# Mutations in a minibinder against Vsr

The target is the bacterial DNA mismatch endonuclease Vsr.

Target sequence: MAAERPPKPSPQRSRNMAAIRHRNTKPEMIVRRMLHRAGFRFRLHRRDLPGTPDLTLRKWNAVIEVQGCFWHAHDCHLFKHPKDNFNFWSDKHRQNVTRDQVNAEAIAALGYRRLVVWECALKGRTRLDPDVLKWHLVDWVVGSETRGEVSGRCE

Starting binder sequence: ELTPEDRRLMSPNGGGDEDESDELTPRQRAAAAMYKGVIALAEEIAGKYRDRLSSSEYSQLFSELLLKLAEPGKEAFAKAMAEAEARAQ

Computed backbone of the complex, before any changes:
């Protein structure tokens, strides 16, 4: 009995692999380019920080998360409760929101400030004008607020 | 299409670090380990029941485990840090 099928991945492993594919997205690149061109410097995806933040700006004690609105259940036009697989997506969204809350508290416990930049601010019909987006990013980074969010334009 | 700037800004250090060390202090490492452990433990425990629970029950178990594990972890961490600071004086 030498020939073996590879073991099928567990549901847990399948979810982990899907999460890994959400790095270096177009929204993330928009934020990185804007801040780097504005003179800010940062590390990416530091695994030693809770939640592996997208950007870490050590000089400013700040982390920035660029989050997909559907995946993180952001209350905006990009998030609608799907009719197909409703229970699966409702469960997934609940898990993600809870994880986000714990990660936000964890980052604060480390002495870091945390900004969330939502996908709806970065692409699509609600995206912010680049100068407005830059103002929000820079103003928050150089300021003293512990938490913040940048959302897209109201419809 | 990836520009040279884009390729640079896709690597972990491509945003460049300035004068600050980005290494965590021992206190920060302990806090990070505690929170990451809480999340990992909630995932491990809830995962054992994945096939025996409805999606709603699984999500509720995971969220409840995560929040319930975080509170004692925070209390134990705060106590340990206070004790360590007292000994350093």
């Amino acid at each position: 009995m030498a020939a073996e099928r590879p073991p099928k991945p567990s549901p847990q492993r399948s979810r982990n692999m899907a999460a890994i594919r959400h790095r270096n997205t177009k929204p993330e690149m928009i934020v990185r380019r804007m801040l780097h061109r504005a003179g800010f410097r940062f590390r990416l995806h530091r695994r030693d920080l809770p939640g592996t933040p997208d950007l870490t700006l050590r000089k400013w004690n700040a982390v920035i998360e660029v989050q997909g609105c559907f995946w993180h259940a952001h209350d905006c036009h990009l998030f609608k409760h799907p009719k197909d697989n409703f229970n699966f997506w409702s469960d997934k969204h609940r898990q993600n929101v809870t994880r986000d809350q714990v990660n936000a508290e964890a980052i604060a416990a480390l002495g870091y400030r945390r900004l969330v930049v939502w996908e709806c601010a970065l692409k699509g019909r609600t995206r912010l004008d680049p100068d407005v987006l830059k103002w929000h990013l820079v103003d928050w980074v150089v300021g003293s607020e512990t938490r913040g969010e940048v959302s897209g334009r109201c419809e | 299409e990836l520009t040279p700037e884009d390729r640079r800004l896709m690597s972990p250090n491509g945003g460049g670090d300035e004068d600050e060390s980005d290494e965590l202090t021992p206190r920060q490492r302990a806090a990070a380990a505690m929170y990451k452990g809480v999340i990992a433990l909630a995932e491990e425990i809830a995962g054992k029941y994945r096939d025996r629970l409805s999606s709603s029950e699984y999500s509720q178990l995971f969220s409840e485990l995560l929040l319930k594990l975080a509170e004692p972890g925070k209390e134990a961490f705060a106590k340990a840090m206070a004790e360590a600071e007292a000994r350093a004086q």

All structures and outcomes here are predicted by a model rather than measured, so real binding may differ.

## L9I

L9, on the binder's first helix, rests against target R32, R33, H36 and F42, with a backbone hydrogen bond to R32. Changing it to isoleucine leaves predicted binding unchanged. I9 keeps most of these contacts and trades F42 for target M29, apparently an even exchange. Leucine stays.

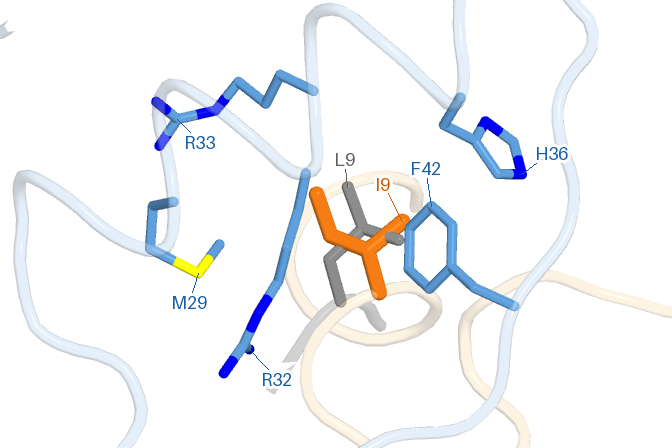
L9I beside target M29, R32, R33, H36 and F42, with the old side chain gray, the new one orange and target residues blue. These views use one predicted model apiece and draw its polar contacts as dashes; the text counts only contacts that most of the models share.

## F62E

On the binder's third helix, F62 lies against target Q95 and R99. With glutamate here, the modelled interface improves. E62 hydrogen-bonds to Q95 and forms a salt bridge with R99, while binder loop residues G16 and E18 gain contacts elsewhere. An amide and an arginine probably suit a carboxylate better than an aromatic ring. This variant becomes the best design so far.

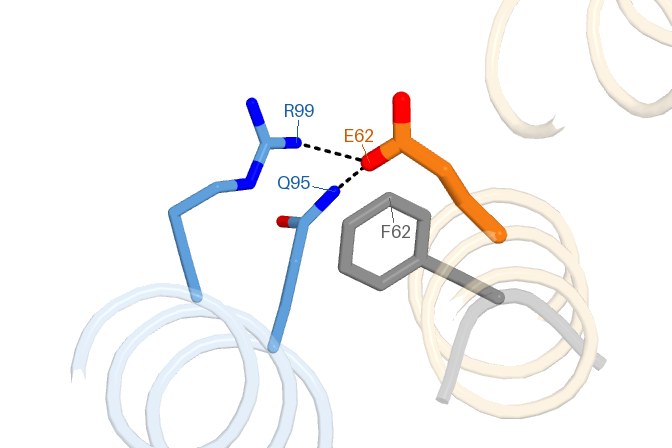
F62E with target Q95 and R99.

## L66I

One turn along, binder L66 touches target T98, R99 and V102. Isoleucine makes no appreciable difference to predicted binding. It loses R99 but still covers T98 and V102, which suggests that either aliphatic shape serves this patch. The mutation is not kept.

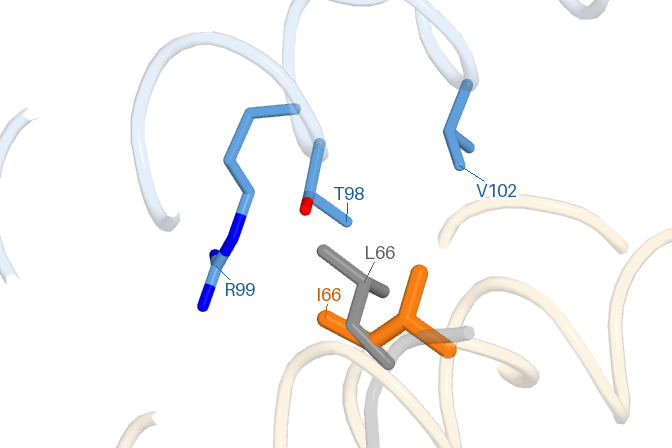
L66I with target T98, R99 and V102.

## E5M

E5, in the binder's first helix, leans on target R33 and pairs with the charge of R37. Predicted binding holds steady when it becomes methionine. M5 gives up both partners and settles against target H36, so the salt bridge seems dispensable, or is offset by the new packing. E5 remains.

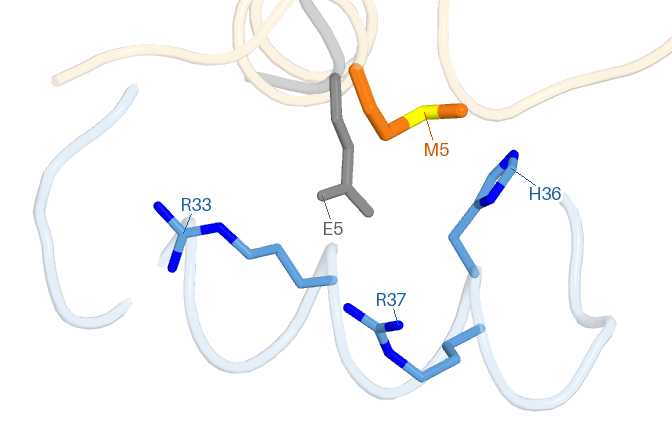
E5M near target R33, H36 and R37.

## D17Y

In the loop after the binder's first helix, D17 forms a salt bridge with target R43. A tyrosine in its place leaves the modelled interface about as good as before. Y17 only grazes target R41 and R43, implying that the ion pair contributes little. Aspartate is retained.

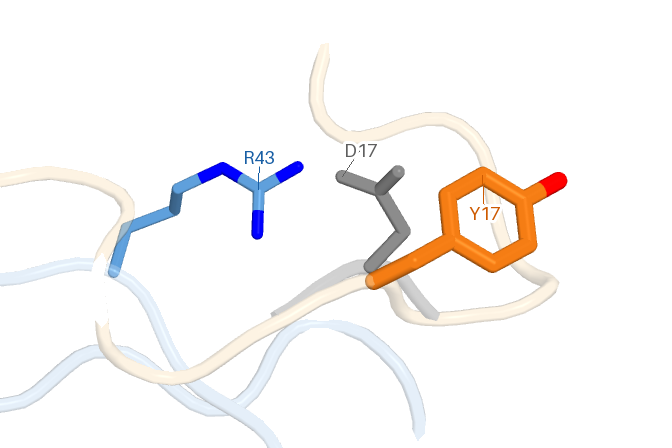
D17Y beside target R43.

## S11T

Binder S11, early in the same loop, has only glancing contact with target L44. With threonine, predicted binding is unchanged. T11 is just as marginal, and its extra methyl group presumably finds nothing to pack against. Serine stays.

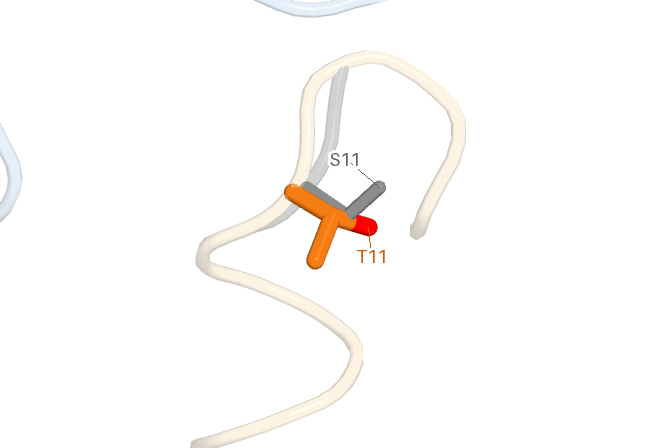
S11T, with no target residue near enough to be drawn.

## Q60R

Q60, on the binder's third helix, scarcely reaches target D91. Replacing it with arginine improves predicted binding. R60 lies against D91 and forms a salt bridge with it, and binder K36 gains a hydrogen bond to the backbone of target R47. The longer, positive side chain probably gains more from D91 than it loses by approaching target R94. Q60R joins F62E in the best design so far.

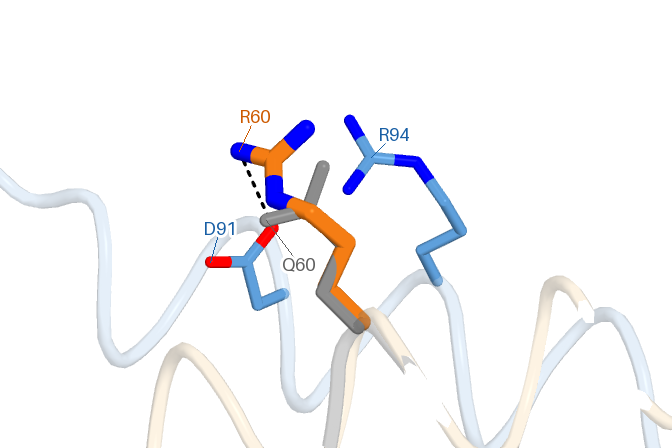
Q60R with target D91 and R94.

## A32G, R60Q and L66I

This variant changes binder A32, which sits on the second helix against target P50 and L110, along with R60, paired with target D91, and L66, resting on target T98 and V102. The modelled interface deteriorates.

G32 loses P50 and hardly reaches L110, Q60 loses the salt bridge, and I66 keeps both neighbours. Undoing Q60R is a likely cost, whereas L66I alone was neutral. Glycine may also hurt by removing packing and loosening the helix, but its effect is not isolated. None of these mutations is kept.

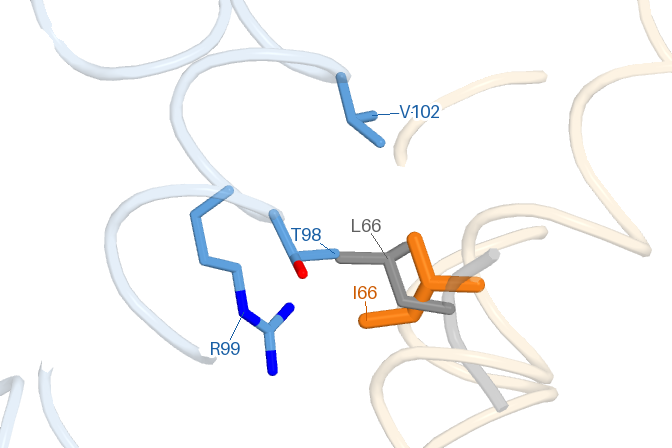
L66I with target T98, R99 and V102.

## E43D

Binder E43, on the second helix, forms a salt bridge with target R99. Shortening it to aspartate has no clear effect on predicted binding. D43 makes the same bridge, perhaps because the flexible arginine accommodates the shorter reach. The design keeps E43.

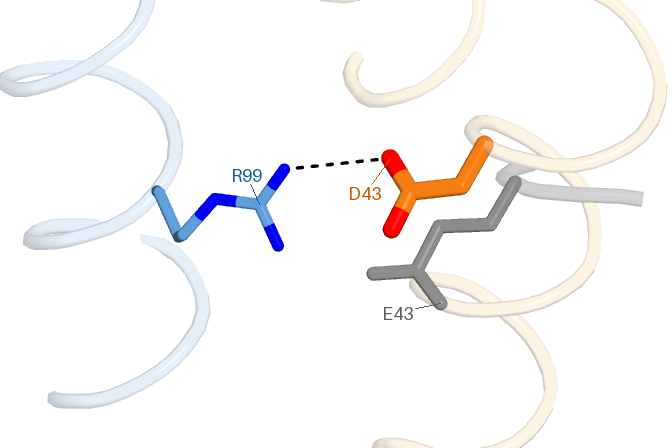
E43D beside target R99.

## A31L

A31, also on the binder's second helix, just brushes target L110. The modelled interface is no better or worse with leucine. L31 does pack against target A109 and L110, but binder L24 loses its own contact with L110, so one leucine may simply stand in for another. Alanine stays.

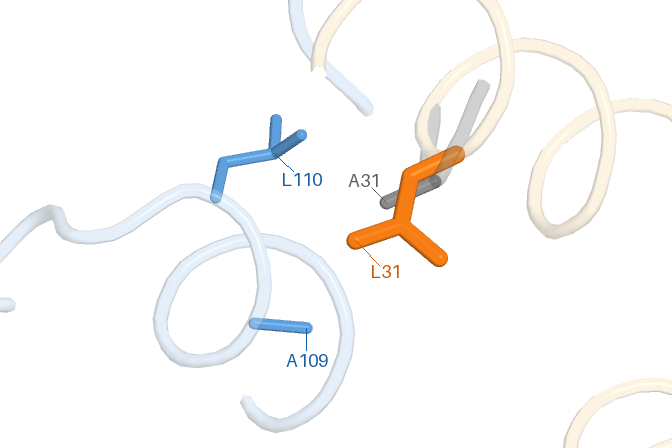
A31L with target A109 and L110.

## I39E

Binder I39 makes a hydrophobic contact from the second helix to target V102. Predicted binding is reduced when it becomes glutamate. E39 forms salt bridges with target R15 and R99 but leaves V102, and binder L24, Y35 and K36 also lose contacts. The new ion pairs probably fail to repay the lost packing and the cost of stripping water from a charge. The variant is dropped.

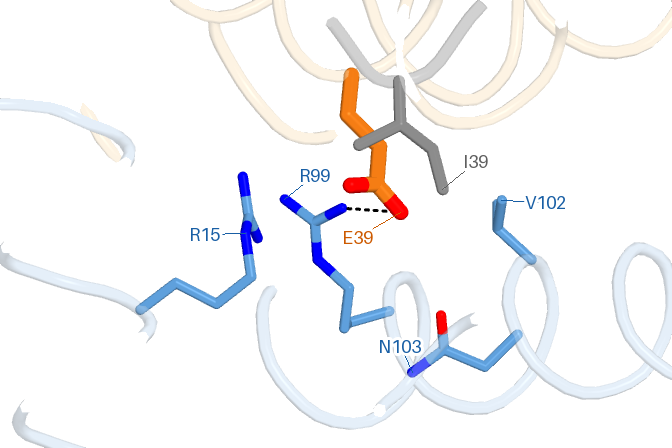
I39E among target R15, R99, V102 and N103.

## Q28K

Near the start of the binder's second helix, Q28 rests on target L110 and hydrogen-bonds to its backbone. Lysine here reduces predicted binding. K28 keeps both interactions, so its own contacts do not explain the result. Elsewhere, binder L24 leaves L110 and binder S56 loses a hydrogen bond to the backbone of target N87, possibly reflecting a small shift in seating. Q28 is retained.

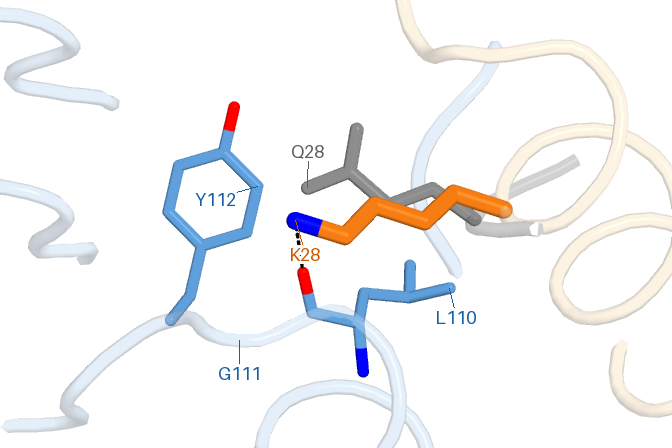
Q28K with target L110, G111 and Y112.

## K74R

K74, on the binder's third helix, pairs with target E105. Exchanging it for arginine leaves predicted binding where it was. R74 preserves the salt bridge, so either positive side chain seems adequate. Lysine stays.

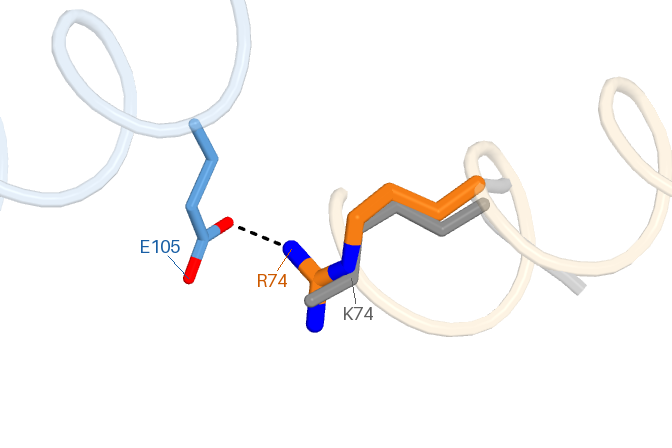
K74R beside target E105.

## D17A

This mutation trims binder D17, the loop partner of target R43, to alanine. Again, predicted binding is unchanged. A17 loses the salt bridge and merely skims target R41. Together with the tyrosine variant, this suggests that neither charge nor size matters much here. D17 remains.

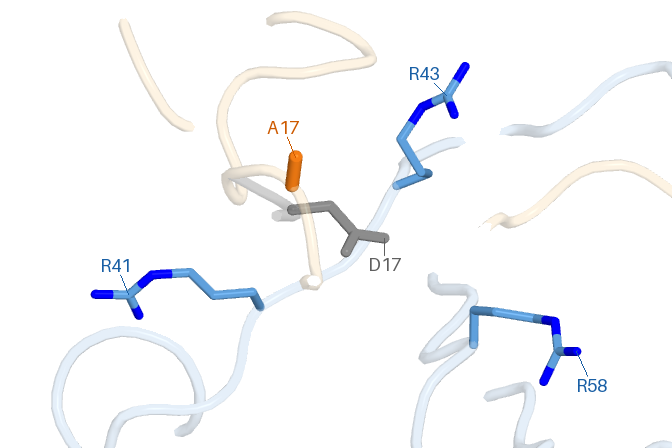
D17A near target R41, R43 and R58.

## D22Q

Later in the binder's loop, D22 has a salt bridge to target R43 and a backbone hydrogen bond to target R46. With glutamine, the modelled interface is about equally good. Q22 keeps the backbone bond and lies against target R43 and R58, which may make up for the missing charge. It is not carried forward.

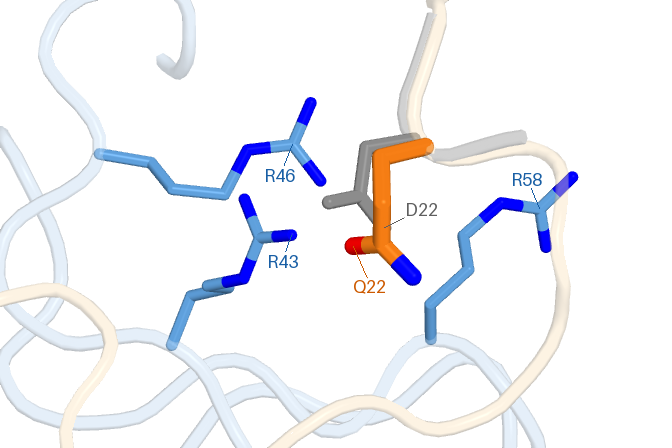
D22Q with target R43, R46 and R58.

## D22E

Binder D22, still engaging target R43 and R46, is now lengthened to glutamate. Predicted binding stays level. E22 keeps the salt bridge and backbone bond and adds packing against R43. The backbone bond, common to all the residues tried here, may matter more than the side chain. Aspartate stays.

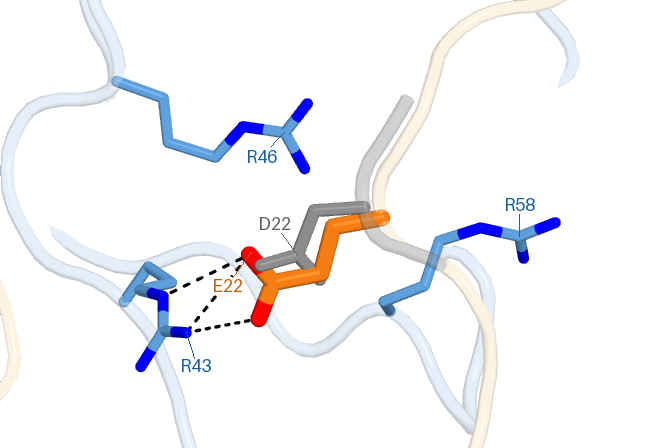
D22E with target R43, R46 and R58.

## L9Q, I39Q and A70L

Here each binder helix carries a mutation. L9 sits against target R32, R33, H36 and F42, I39 touches target V102, and A70 has no stable contact with the target. Together, the changes improve predicted binding.

Q9 gives up the leucine's broad contacts to rest on H36 and hydrogen-bond with it. The first helix appears to resettle, as binder L2 reaches target M29 and binder E5 leaves target R33 and R37. Q39 keeps V102 and adds a hydrogen bond to target N103. L70 only grazes target V102 and E105, while binder Y35 gains a hydrogen bond to E105.

Unlike glutamate, a neutral amide at position 39 may satisfy a polar neighbour without sacrificing packing. Still, none of these mutations is tested alone, so the credit belongs to the set, and all enter the best design so far.

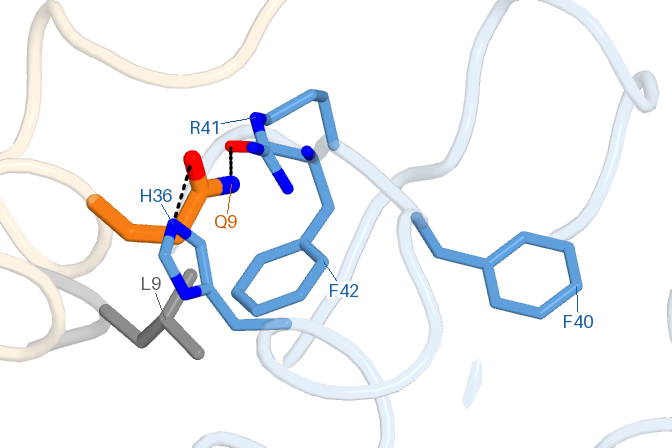
L9Q with target H36, F40, R41 and F42, the old binder superimposed on the new pose.

## Q28H

Binder Q28, which lies against target L110 and hydrogen-bonds to its backbone, becomes histidine. Predicted binding is sharply reduced. The binder can no longer be placed reliably, so there are no new contacts to interpret. A rigid ring may be unable to match glutamine's reach and hydrogen-bond geometry. The variant is discarded.

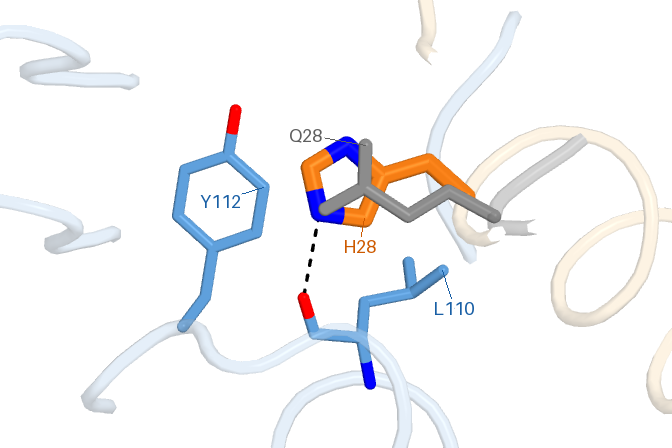
Q28H with target L110 and Y112.

## The final design: L9Q, I39Q, Q60R, F62E and A70L

The best design overall carries these five mutations. Its predicted binding is greatly improved over the start, and its interface is modelled with confidence.

Final binder sequence: ELTPEDRRQMSPNGGGDEDESDELTPRQRAAAAMYKGVQALAEEIAGKYRDRLSSSEYSRLESELLLKLLEPGKEAFAKAMAEAEARAQ

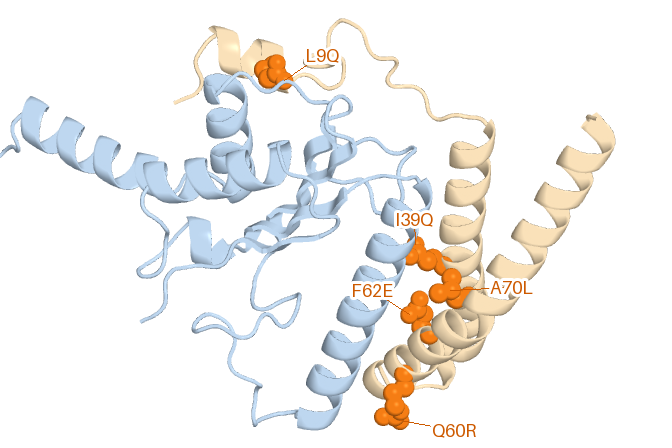
The final complex, with the target pale blue, the binder pale orange and side chains that differ from the start as orange spheres.

## What the predictions favor against Vsr

The predictions favor polar and charged side chains matched to the target helix running from D91 to L110. The clearest cases, each tested alone, are glutamate at binder position 62, facing target Q95 and R99, and arginine at 60, facing target D91. Either acid serves at binder position 43 opposite target R99, as does lysine or arginine at 74 opposite target E105.

Packing accompanies these charges. Binder position 66 accepts leucine or isoleucine over target T98 and V102, binder A32 fits against target P50 and L110, and binder Y35 covers target E105, A106 and A109. Glutamine is preferred at binder position 28, against target L110. Glutamines at 9 and 39, reaching target H36 and N103, are favored in combination with binder L70.

The binder's loop holds target F42, R46 and R58 through backbone hydrogen bonds, and tolerates the substitutions tried at 11, 17 and 22. The predictions argue against lysine and especially histidine at 28, glutamate at 39, and giving up R60, with glycine at 32 suspect but unproven. An added salt bridge does not guarantee better predicted binding, particularly when it displaces packing.